# A minibinder against a strand-and-loop surface of phosphoglucomutase

A phenylalanine on a β-strand is the only kind of aromatic side chain at this site on a Bacillota phosphoglucomutase. Around it lie aliphatic side chains, small polar groups and a few charges. All structures and binding outcomes described here came from calculation, and none was measured.

Target sequence: MPYPEELDQFLEKLNKKPDGSSYTVEEELFINDGVYNGFLGHDNITNSTIRVYTGPQFSGDPVANFIVSIPSETPWKRSIKIFAETEKVYVTYETPGDMAEAKDINSLQESVIRTQTEIERYKANGIIDGGGFIREEA

Starting binder, a 63-residue minibinder with three helices: GIKYLPEEYEEGMKSVISYLAKKVDPEPSIDEIVKLAKELGEKYNLTEMEELALLKYLIKKNQ

Computed backbone of the complex, before any changes:
């Protein structure tokens, strides 16, 4: 990655489609100490569509050793425990789309604030002035 | 709290419990089974329901 060192990466939120159809999503999840234990990246997942494989796009071996659960306070979320001896697995599922949460807005604001802070640092260093690009003078 | 859906719970839980049970080798005594279920529960951060399902399976398997 060129500067900045890393970009803020927010998982894409999926707008619900007017016709009620679903998105098909594939996630790469990393197995640590024989297990992945965490949330899936999107909301409202249709649990019966969840498939786990050791390779992308249904390649490699199917993995049946997983448990899906739903937190009572956030019923749109899916928590999953996946047991595998590979370094990573690929989880495919269908979802009609995501829930918008207040924390998503706050995260975006934090990213904007960091960007503005970095721009002000560049302005103070003379790399970018307030009205244009750095000019060469004869 | 945590909620499991009945269909996914039965299939996934059985698969996970069978997988974890294979890590218990050789066949231990009842006291050793309880200790191993707790150790696996801590290692894999199992919920109380998941740990109990493992324990029940191991006890039944050794009868």
């Amino acid at each position: 990655m060129p500067y900045p060192e890393e970009l803020d990466q927010f998982l894409e939120k999926l707008n619900k489609k007017p016709d009620g159809s679903s998105y098909t999503v594939e996630e790469e999840l990393f197995i640590n100490d024989g297990v992945y234990n965490g949330f899936l990246g999107h909301d409202n997942i249709t649990n019966s569509t969840i498939r786990v494989y050791t390779g992308p796009q249904f390649s490699g071996d199917p993995v049946a050793n997983f448990i899906v659960s739903i937190p009572s306070e956030t019923p749109w979320k899916r928590s999953i425990k996946i047991f595998a001896e590979t370094e990573k697995v690929y989880v495919t599922y269908e979802t009609p789309g995501d829930m918008a949460e207040a924390k998503d807005i706050n995260s975006l604001q934090e990213s904007v604030i960091r960007t503005q802070t970095e721009i002000e640092r560049y302005k103070a260093n003379g790399i970018i002035d307030g009205g244009g690009f750095i000019r060469e003078e004869a | 709290g945590i909620k499991y859906l009945p269909e996914e719970y039965e299939e996934g839980m059985k698969s996970v419990i069978s997988y974890l049970a294979k890590k218990v080798d050789p066949e231990p005594s009842i006291d050793e089974i309880v200790k191993l279920a707790k150790e696996l529960g801590e290692k894999y951060n199992l919920t109380e329901m998941e740990e109990l399902a493992l324990l029940k399976y191991l006890i039944k398997k050794n009868q």

Each variant was built on the best design so far and compared with it. Changes always refer to the binder, and their contact partners belong to the target.

## The N-terminal loop and the helices

The first variant combined Glu8Arg and Val16Phe in helix 1 with Asn45Gln in a loop. The starting design had no reliable pose, so the old residues had no assignable contacts. Predicted affinity decreased. The variant also lacked a dependable pose, leaving the cause unknown, and the starting design was kept.

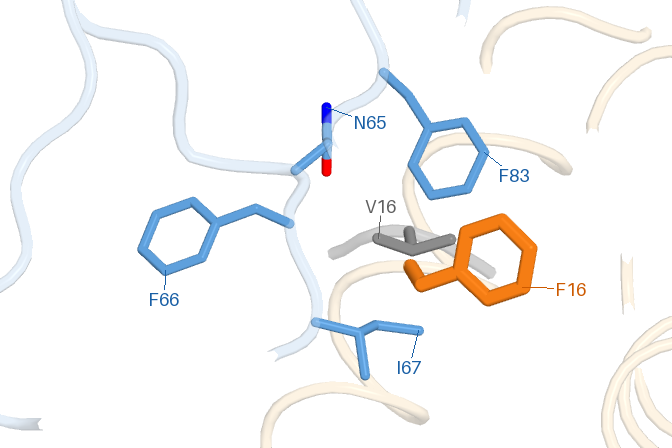
Val16Phe near target Asn65, Phe66, Ile67 and Phe83, with the old side chain gray, the new one orange and target residues blue. Throughout, dashed lines are the polar contacts of just the one model drawn; the text follows the consensus of the predictions, so the two can differ.

Ile2Leu and Lys3His, in the N-terminal loop, were tried on that same unplaced design with Leu40Phe in helix 2. The calculation favored this variant, and all three changes were carried forward. A defined pose emerged, in which the Leu2 backbone hydrogen-bonded to target Ser72, while His3 hydrogen-bonded to Ser69 and lay against Ser69, Ile70 and Pro71. Phe40 made no lasting contact. A compact polar ring plausibly suits this stretch better than a flexible lysine, although no change was isolated.

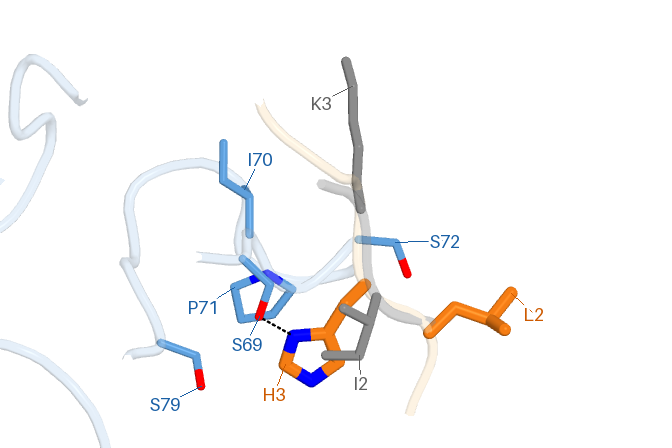
Lys3His and Ile2Leu beside target Ser69, Ile70, Pro71 and Ser72.

Tyr4Glu, Lys23Asn and Tyr44Arg came next. Tyr4 had rested on target Ser72 and formed a backbone hydrogen bond with Ile70. Lys23 in helix 1 had a salt bridge to Glu85, and Tyr44 in helix 2 covered Val35 and Phe83. Predicted affinity fell sharply, and no reliable pose remained. Replacing two rings with charged groups while removing a salt bridge probably cost too much.

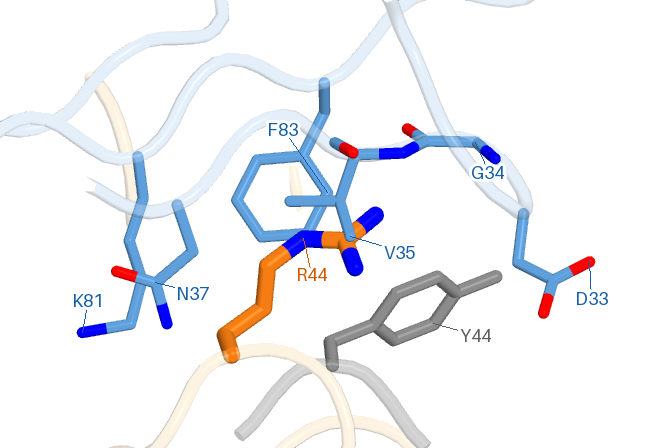
Tyr44Arg laid onto the earlier pose, near target Val35 and Phe83.

Another variant carried His3Lys, Leu20Phe and Ile30Tyr. His3 had held target Ser69 to Pro71, Leu20 in helix 1 had touched Phe83, and Ile30 in helix 2 had no steady partner. The calculation strongly disfavored it and could not place it with confidence. Losing the histidine or crowding Phe83 could explain this.

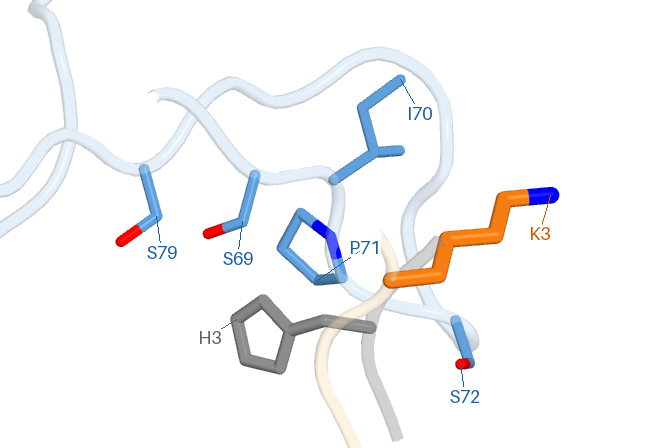
His3Lys beside target Ser69, Ile70 and Pro71.

## Helix 1 and the loops around target Ala64 and Glu85

Ser15His, Tyr19His and Lys23Asn altered one face of helix 1. Ser15 had hydrogen-bonded to target Asn65 and the Ala64 backbone, Tyr19 had lain against Asn65 and Phe83, and Lys23 had paired with Glu85. Predicted affinity dropped steeply, and the pose became uncertain. Histidine may be too bulky at 15 and too polar at 19, and asparagine cannot form a salt bridge.

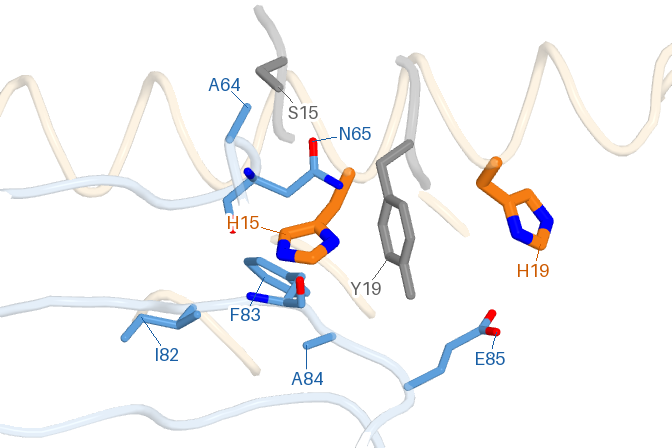
Tyr19His and Ser15His laid onto the earlier pose, near target Ala64, Asn65 and Phe83.

Ser15Ala removed the hydroxyl that had bonded to target Ala64 and Asn65. It came with Glu27Asp in a loop and Ala53Gly in helix 3, neither position having a steady contact. Predicted affinity increased greatly, and this became the best design so far. Ala15 packed against Ala64, while Asp27 and Gly53 stayed out of the interface. Alanine favors helices and needs no hydrogen-bond partner, so it may seat the helix better, but the other two changes could have contributed.

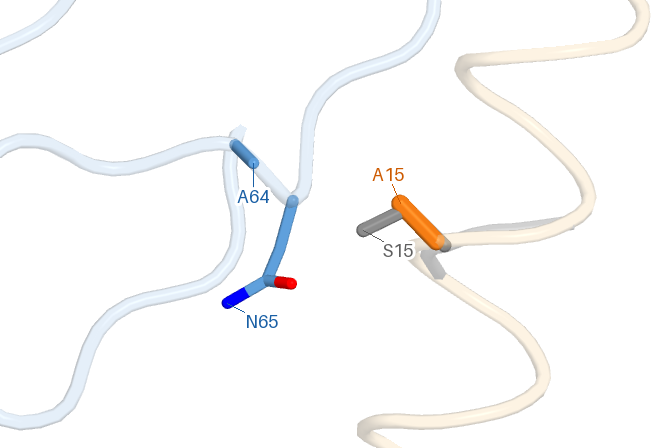
Ser15Ala beside target Ala64 and Asn65.

Leu5Glu, Ala15Asn and Asn62Ser followed. Loop residue Leu5 had grazed target Ser69, Ala15 had touched Ala64, and Asn62 in helix 3 had no regular partner. This variant was disfavored by the calculation. Asn15 added a hydrogen bond to the Ala64 backbone, and Glu5 brushed Asn47 and Ile70. However, the bonds to Ser72 shifted from Leu2 to Gly1, and His3 lost its bond to Ser69. The new bond apparently did not offset the disturbed loop.

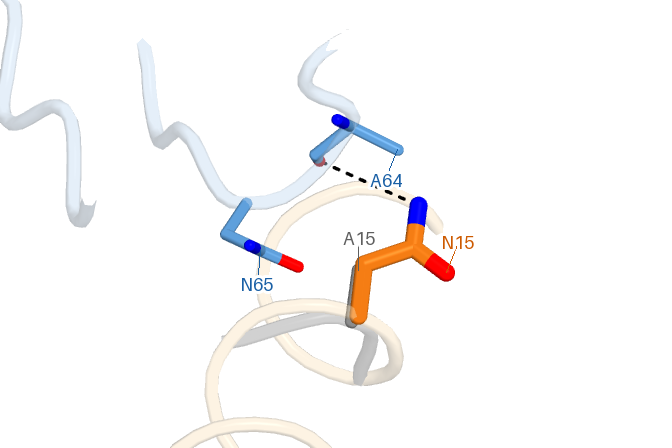
Ala15Asn beside target Ala64 and Asn65.

## The target strand around Ile67

Tyr4His, Glu8Trp and Val16Leu were tested together. Tyr4 had lain along target Ile70 and Ser72, Glu8 against Asn47 and Ser48, and Val16 among Asn65, Phe66, Ile67 and Phe83. A large decrease in predicted affinity followed, with no trustworthy pose. Val16 was closely surrounded, so even leucine may not have fitted, though the other changes are also suspects.

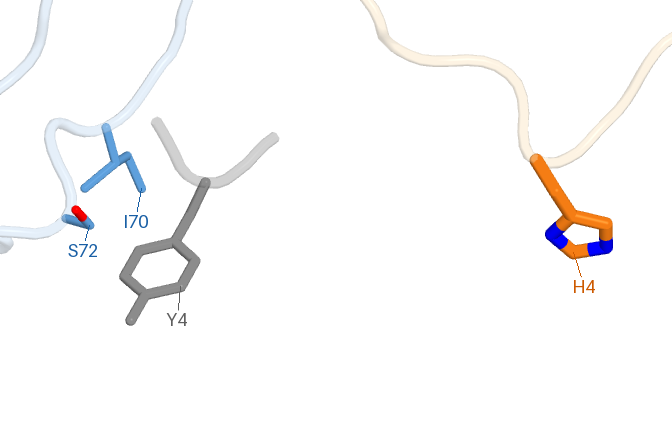
Tyr4His laid onto the earlier pose, near target Ile70 and Ser72.

Glu8Arg, Tyr9Asn and Glu50Val replaced Glu8's contact with target Asn47 and Ser48 and two side chains resting on Ile67. Glu50, in helix 3, had also formed a salt bridge with Lys81. The calculation heavily disfavored the set and found no convincing pose. Uncovering Ile67 and leaving Lys81 unpaired are likely reasons.

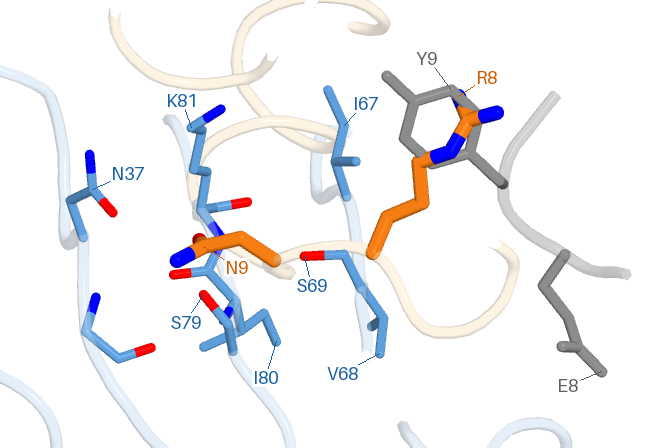
Glu8Arg and Tyr9Asn laid onto the earlier pose, near target Ile67, Val68 and Ser69.

In the variant with Pro6Ile, Glu8Ser and Lys43Arg, loop residue Pro6 had touched target Asn47 and Val68, Glu8 had met Asn47 and Ser48, and Lys43 in helix 2 had paired with Asp33. Predicted affinity decreased. Ile6 kept the proline's partners and added Ile70, and Arg43 retained the salt bridge, but Ser8 made no steady contact. The shorter reach of serine or the loss of proline's rigidity may have been responsible.

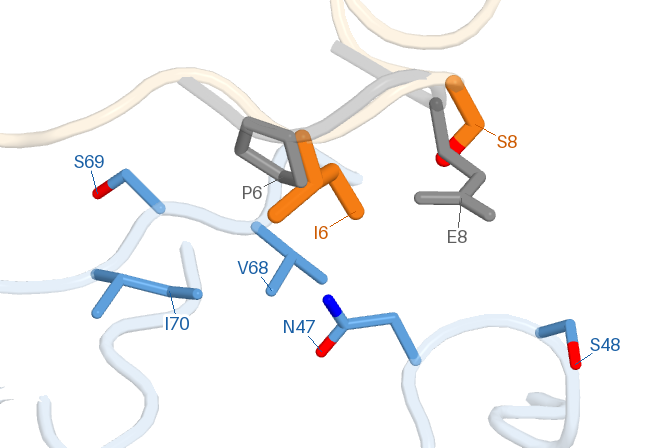
Pro6Ile and Glu8Ser near target Asn47, Ser48, Val68 and Ile70.

## Target Val35, Phe83 and the Ser69 to Ser72 segment

Glu8Asp, Lys43Arg and Tyr44Asp changed the residues facing target Asn47 and Ser48, Asp33, and Val35 and Phe83, respectively. Predicted affinity was much lower, and the pose was unresolved. Arginine had already proved able to keep the modelled salt bridge, so suspicion falls more on the aspartates, especially the one facing two nonpolar side chains.

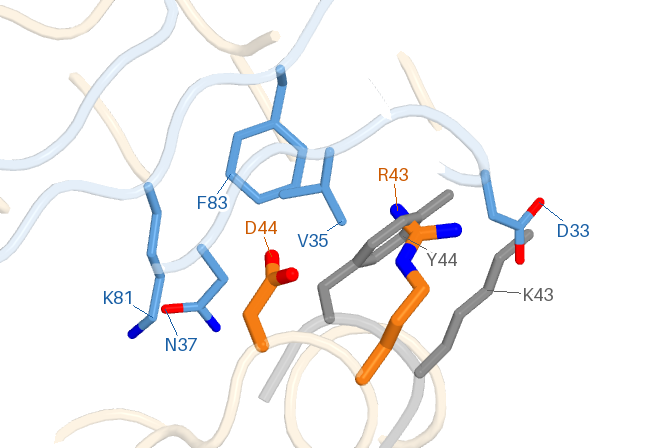
Tyr44Asp and Lys43Arg laid onto the earlier pose, near target Asp33, Val35 and Phe83.

His3Phe, Gly12Tyr and Tyr44Val involved the hydrogen bond to target Ser69, a helix 1 glycine that skimmed Phe66 and Ile67, and the ring covering Val35 and Phe83. The variant was strongly disfavored by the calculation, which gave no firm pose. Phenylalanine cannot reproduce histidine's hydrogen bond, tyrosine may not fit at 12, and valine offers less packing surface.

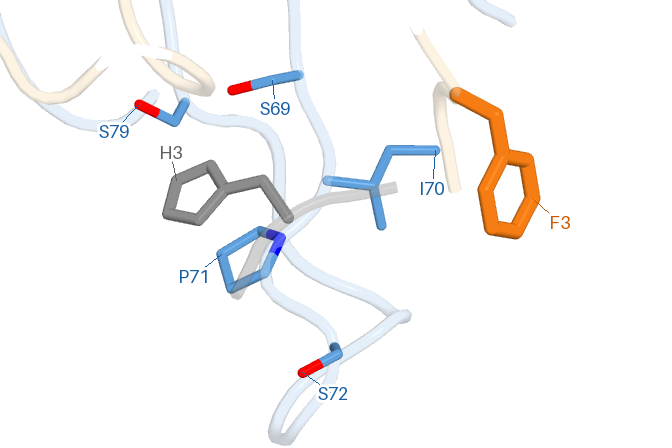
His3Phe laid onto the earlier pose, near target Ser69, Ile70 and Pro71.

His3Lys and Tyr4Leu replaced both rings along target Ser69 to Ser72, while Asn45Gly altered a residue with a backbone hydrogen bond to Lys81. Predicted affinity decreased greatly. Lys3 only brushed Ser69 and Ile70, Leu4 had no steady contact, and Gly45 grazed Asn37 and Lys81. Binder Tyr44 gained a backbone bond to Asn37, but Leu2 let go of Ser72 and Pro6 left Val68. The rings seem to help hold the whole loop in place.

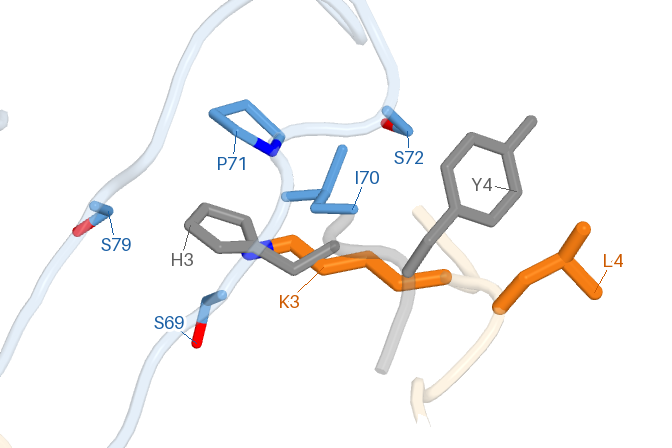
His3Lys and Tyr4Leu beside target Ser69, Ile70, Pro71 and Ser72.

## Charged and polar contacts across the site

Leu5Tyr, Lys23Glu and Lys43Gln replaced a light contact with target Ser69 and the salt bridges to Glu85 and Asp33. The calculation disfavored them by a wide margin. Tyr5 packed on Ile67 and Ser69, and binder Glu50 gained packing on Lys81. Neither Glu23 nor Gln43 held a partner, however, and Tyr19 lost a hydrogen bond it had been making to Glu85. Extra packing apparently could not replace charge pairing.

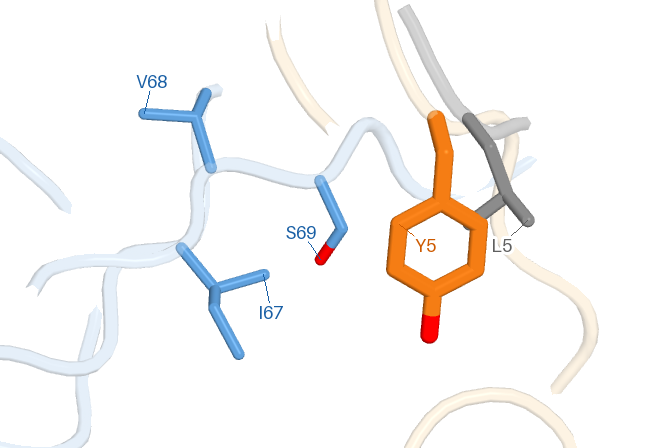
Leu5Tyr beside target Ile67, Val68 and Ser69.

His3Lys and Leu20Phe were then combined with Ala15Leu, at positions that had touched target Ser69 to Pro71, Phe83 and Ala64, respectively. Predicted affinity fell far, and no clear pose survived. The first two changes had fared similarly before, so the result says little about Leu15 itself.

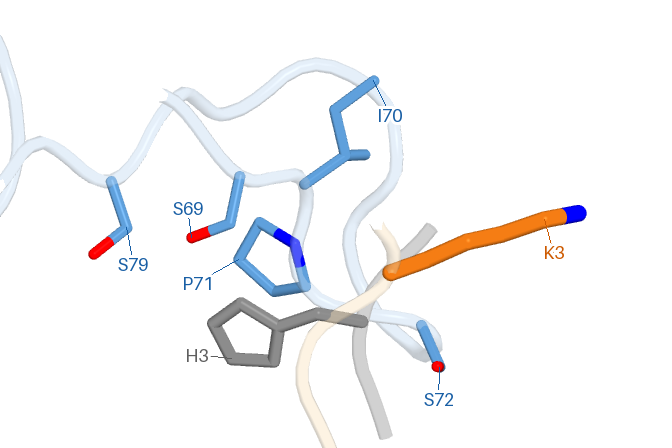
His3Lys near target Ser69, Ile70 and Pro71.

Glu8Lys, Met13Gln and Asn45Met altered the contact with target Asn47 and Ser48, a faint helix 1 contact with Ile67, and the residue bonded to Lys81. This variant was heavily disfavored by the calculation and could not be placed reliably. The contacts offer no clear explanation.

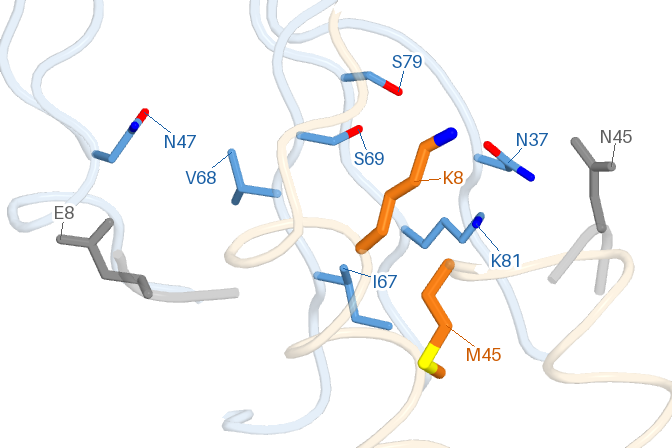
Asn45Met and Glu8Lys laid onto the earlier pose, near target Asn37, Asn47 and Lys81.

His3Gln, Glu8Asp and Tyr19Phe were chemically modest changes. His3 had held target Ser69 to Pro71, Glu8 had met Asn47 and Ser48, and Tyr19 had packed on Asn65 and Phe83 while bonding to Glu85. Predicted affinity decreased sharply. Gln3 kept the Ser69 bond but lost Pro71, Asp8 scarcely reached Asn47, and Phe19 kept its packing without the hydrogen bond. Several small losses probably added up.

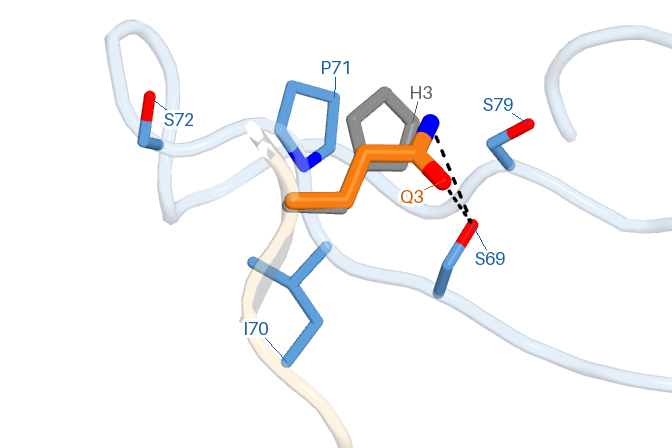
His3Gln beside target Ser69, Ile70 and Pro71.

His3Lys, Tyr19Phe and Asn45Gly changed residues that had hydrogen-bonded to target Ser69, Glu85 and Lys81, respectively. The calculation strongly disfavored the combination. Gly45 kept its backbone bond, and Phe19 extended its packing to Ala84 and Glu85 but had no hydroxyl to offer. The loop slipped by one residue, with Lys3 taking over Tyr4's backbone bond to Ile70 and Gly1 taking Leu2's bonds to Ser72. The slip and the missing hydroxyl may both have mattered.

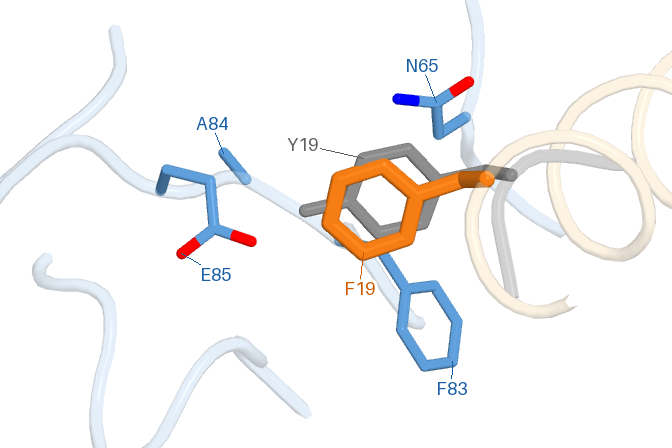
Tyr19Phe beside target Asn65, Phe83, Ala84 and Glu85.

## What the target wants from a binder

The best design overall carried Ile2Leu, Lys3His, Ser15Ala, Glu27Asp, Leu40Phe and Ala53Gly. Its predicted affinity was far above that of the start, and its modelled interface was confident.

Its sequence: GLHYLPEEYEEGMKAVISYLAKKVDPDPSIDEIVKLAKEFGEKYNLTEMEELGLLKYLIKKNQ

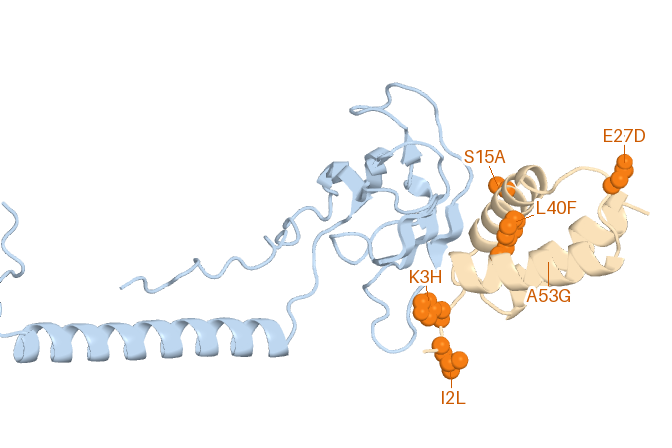
The whole complex, with the target pale blue, the binder pale orange and side chains that differ from the start as orange spheres.

Because the changes came in groups, preferences at single positions remain inferences. The predictions favored an N-terminal loop whose backbone pairs with target Ile70 and Ser72, supported by a hydrogen-bonding ring at binder position 3, tyrosine at 4 and proline at 6. They favored glutamate at 8, long enough to reach target Asn47 and Ser48, and small residues at 12 and 15.

At the center, the predictions favored nonpolar cover for target Ile67 and Phe83, supplied by binder Tyr9, Val16, Tyr19, Leu20 and Tyr44, with the Tyr19 hydroxyl reaching target Glu85. Around it, they favored positive side chains at binder 23 and 43, facing target Glu85 and Asp33, and glutamate at 50 with asparagine at 45, facing Lys81.

The calculation disfavored variants that enlarged the closely packed helix 1 residues, replaced interface rings with smaller or charged groups, broke salt bridges or shifted the N-terminal loop, even when they gained contacts elsewhere.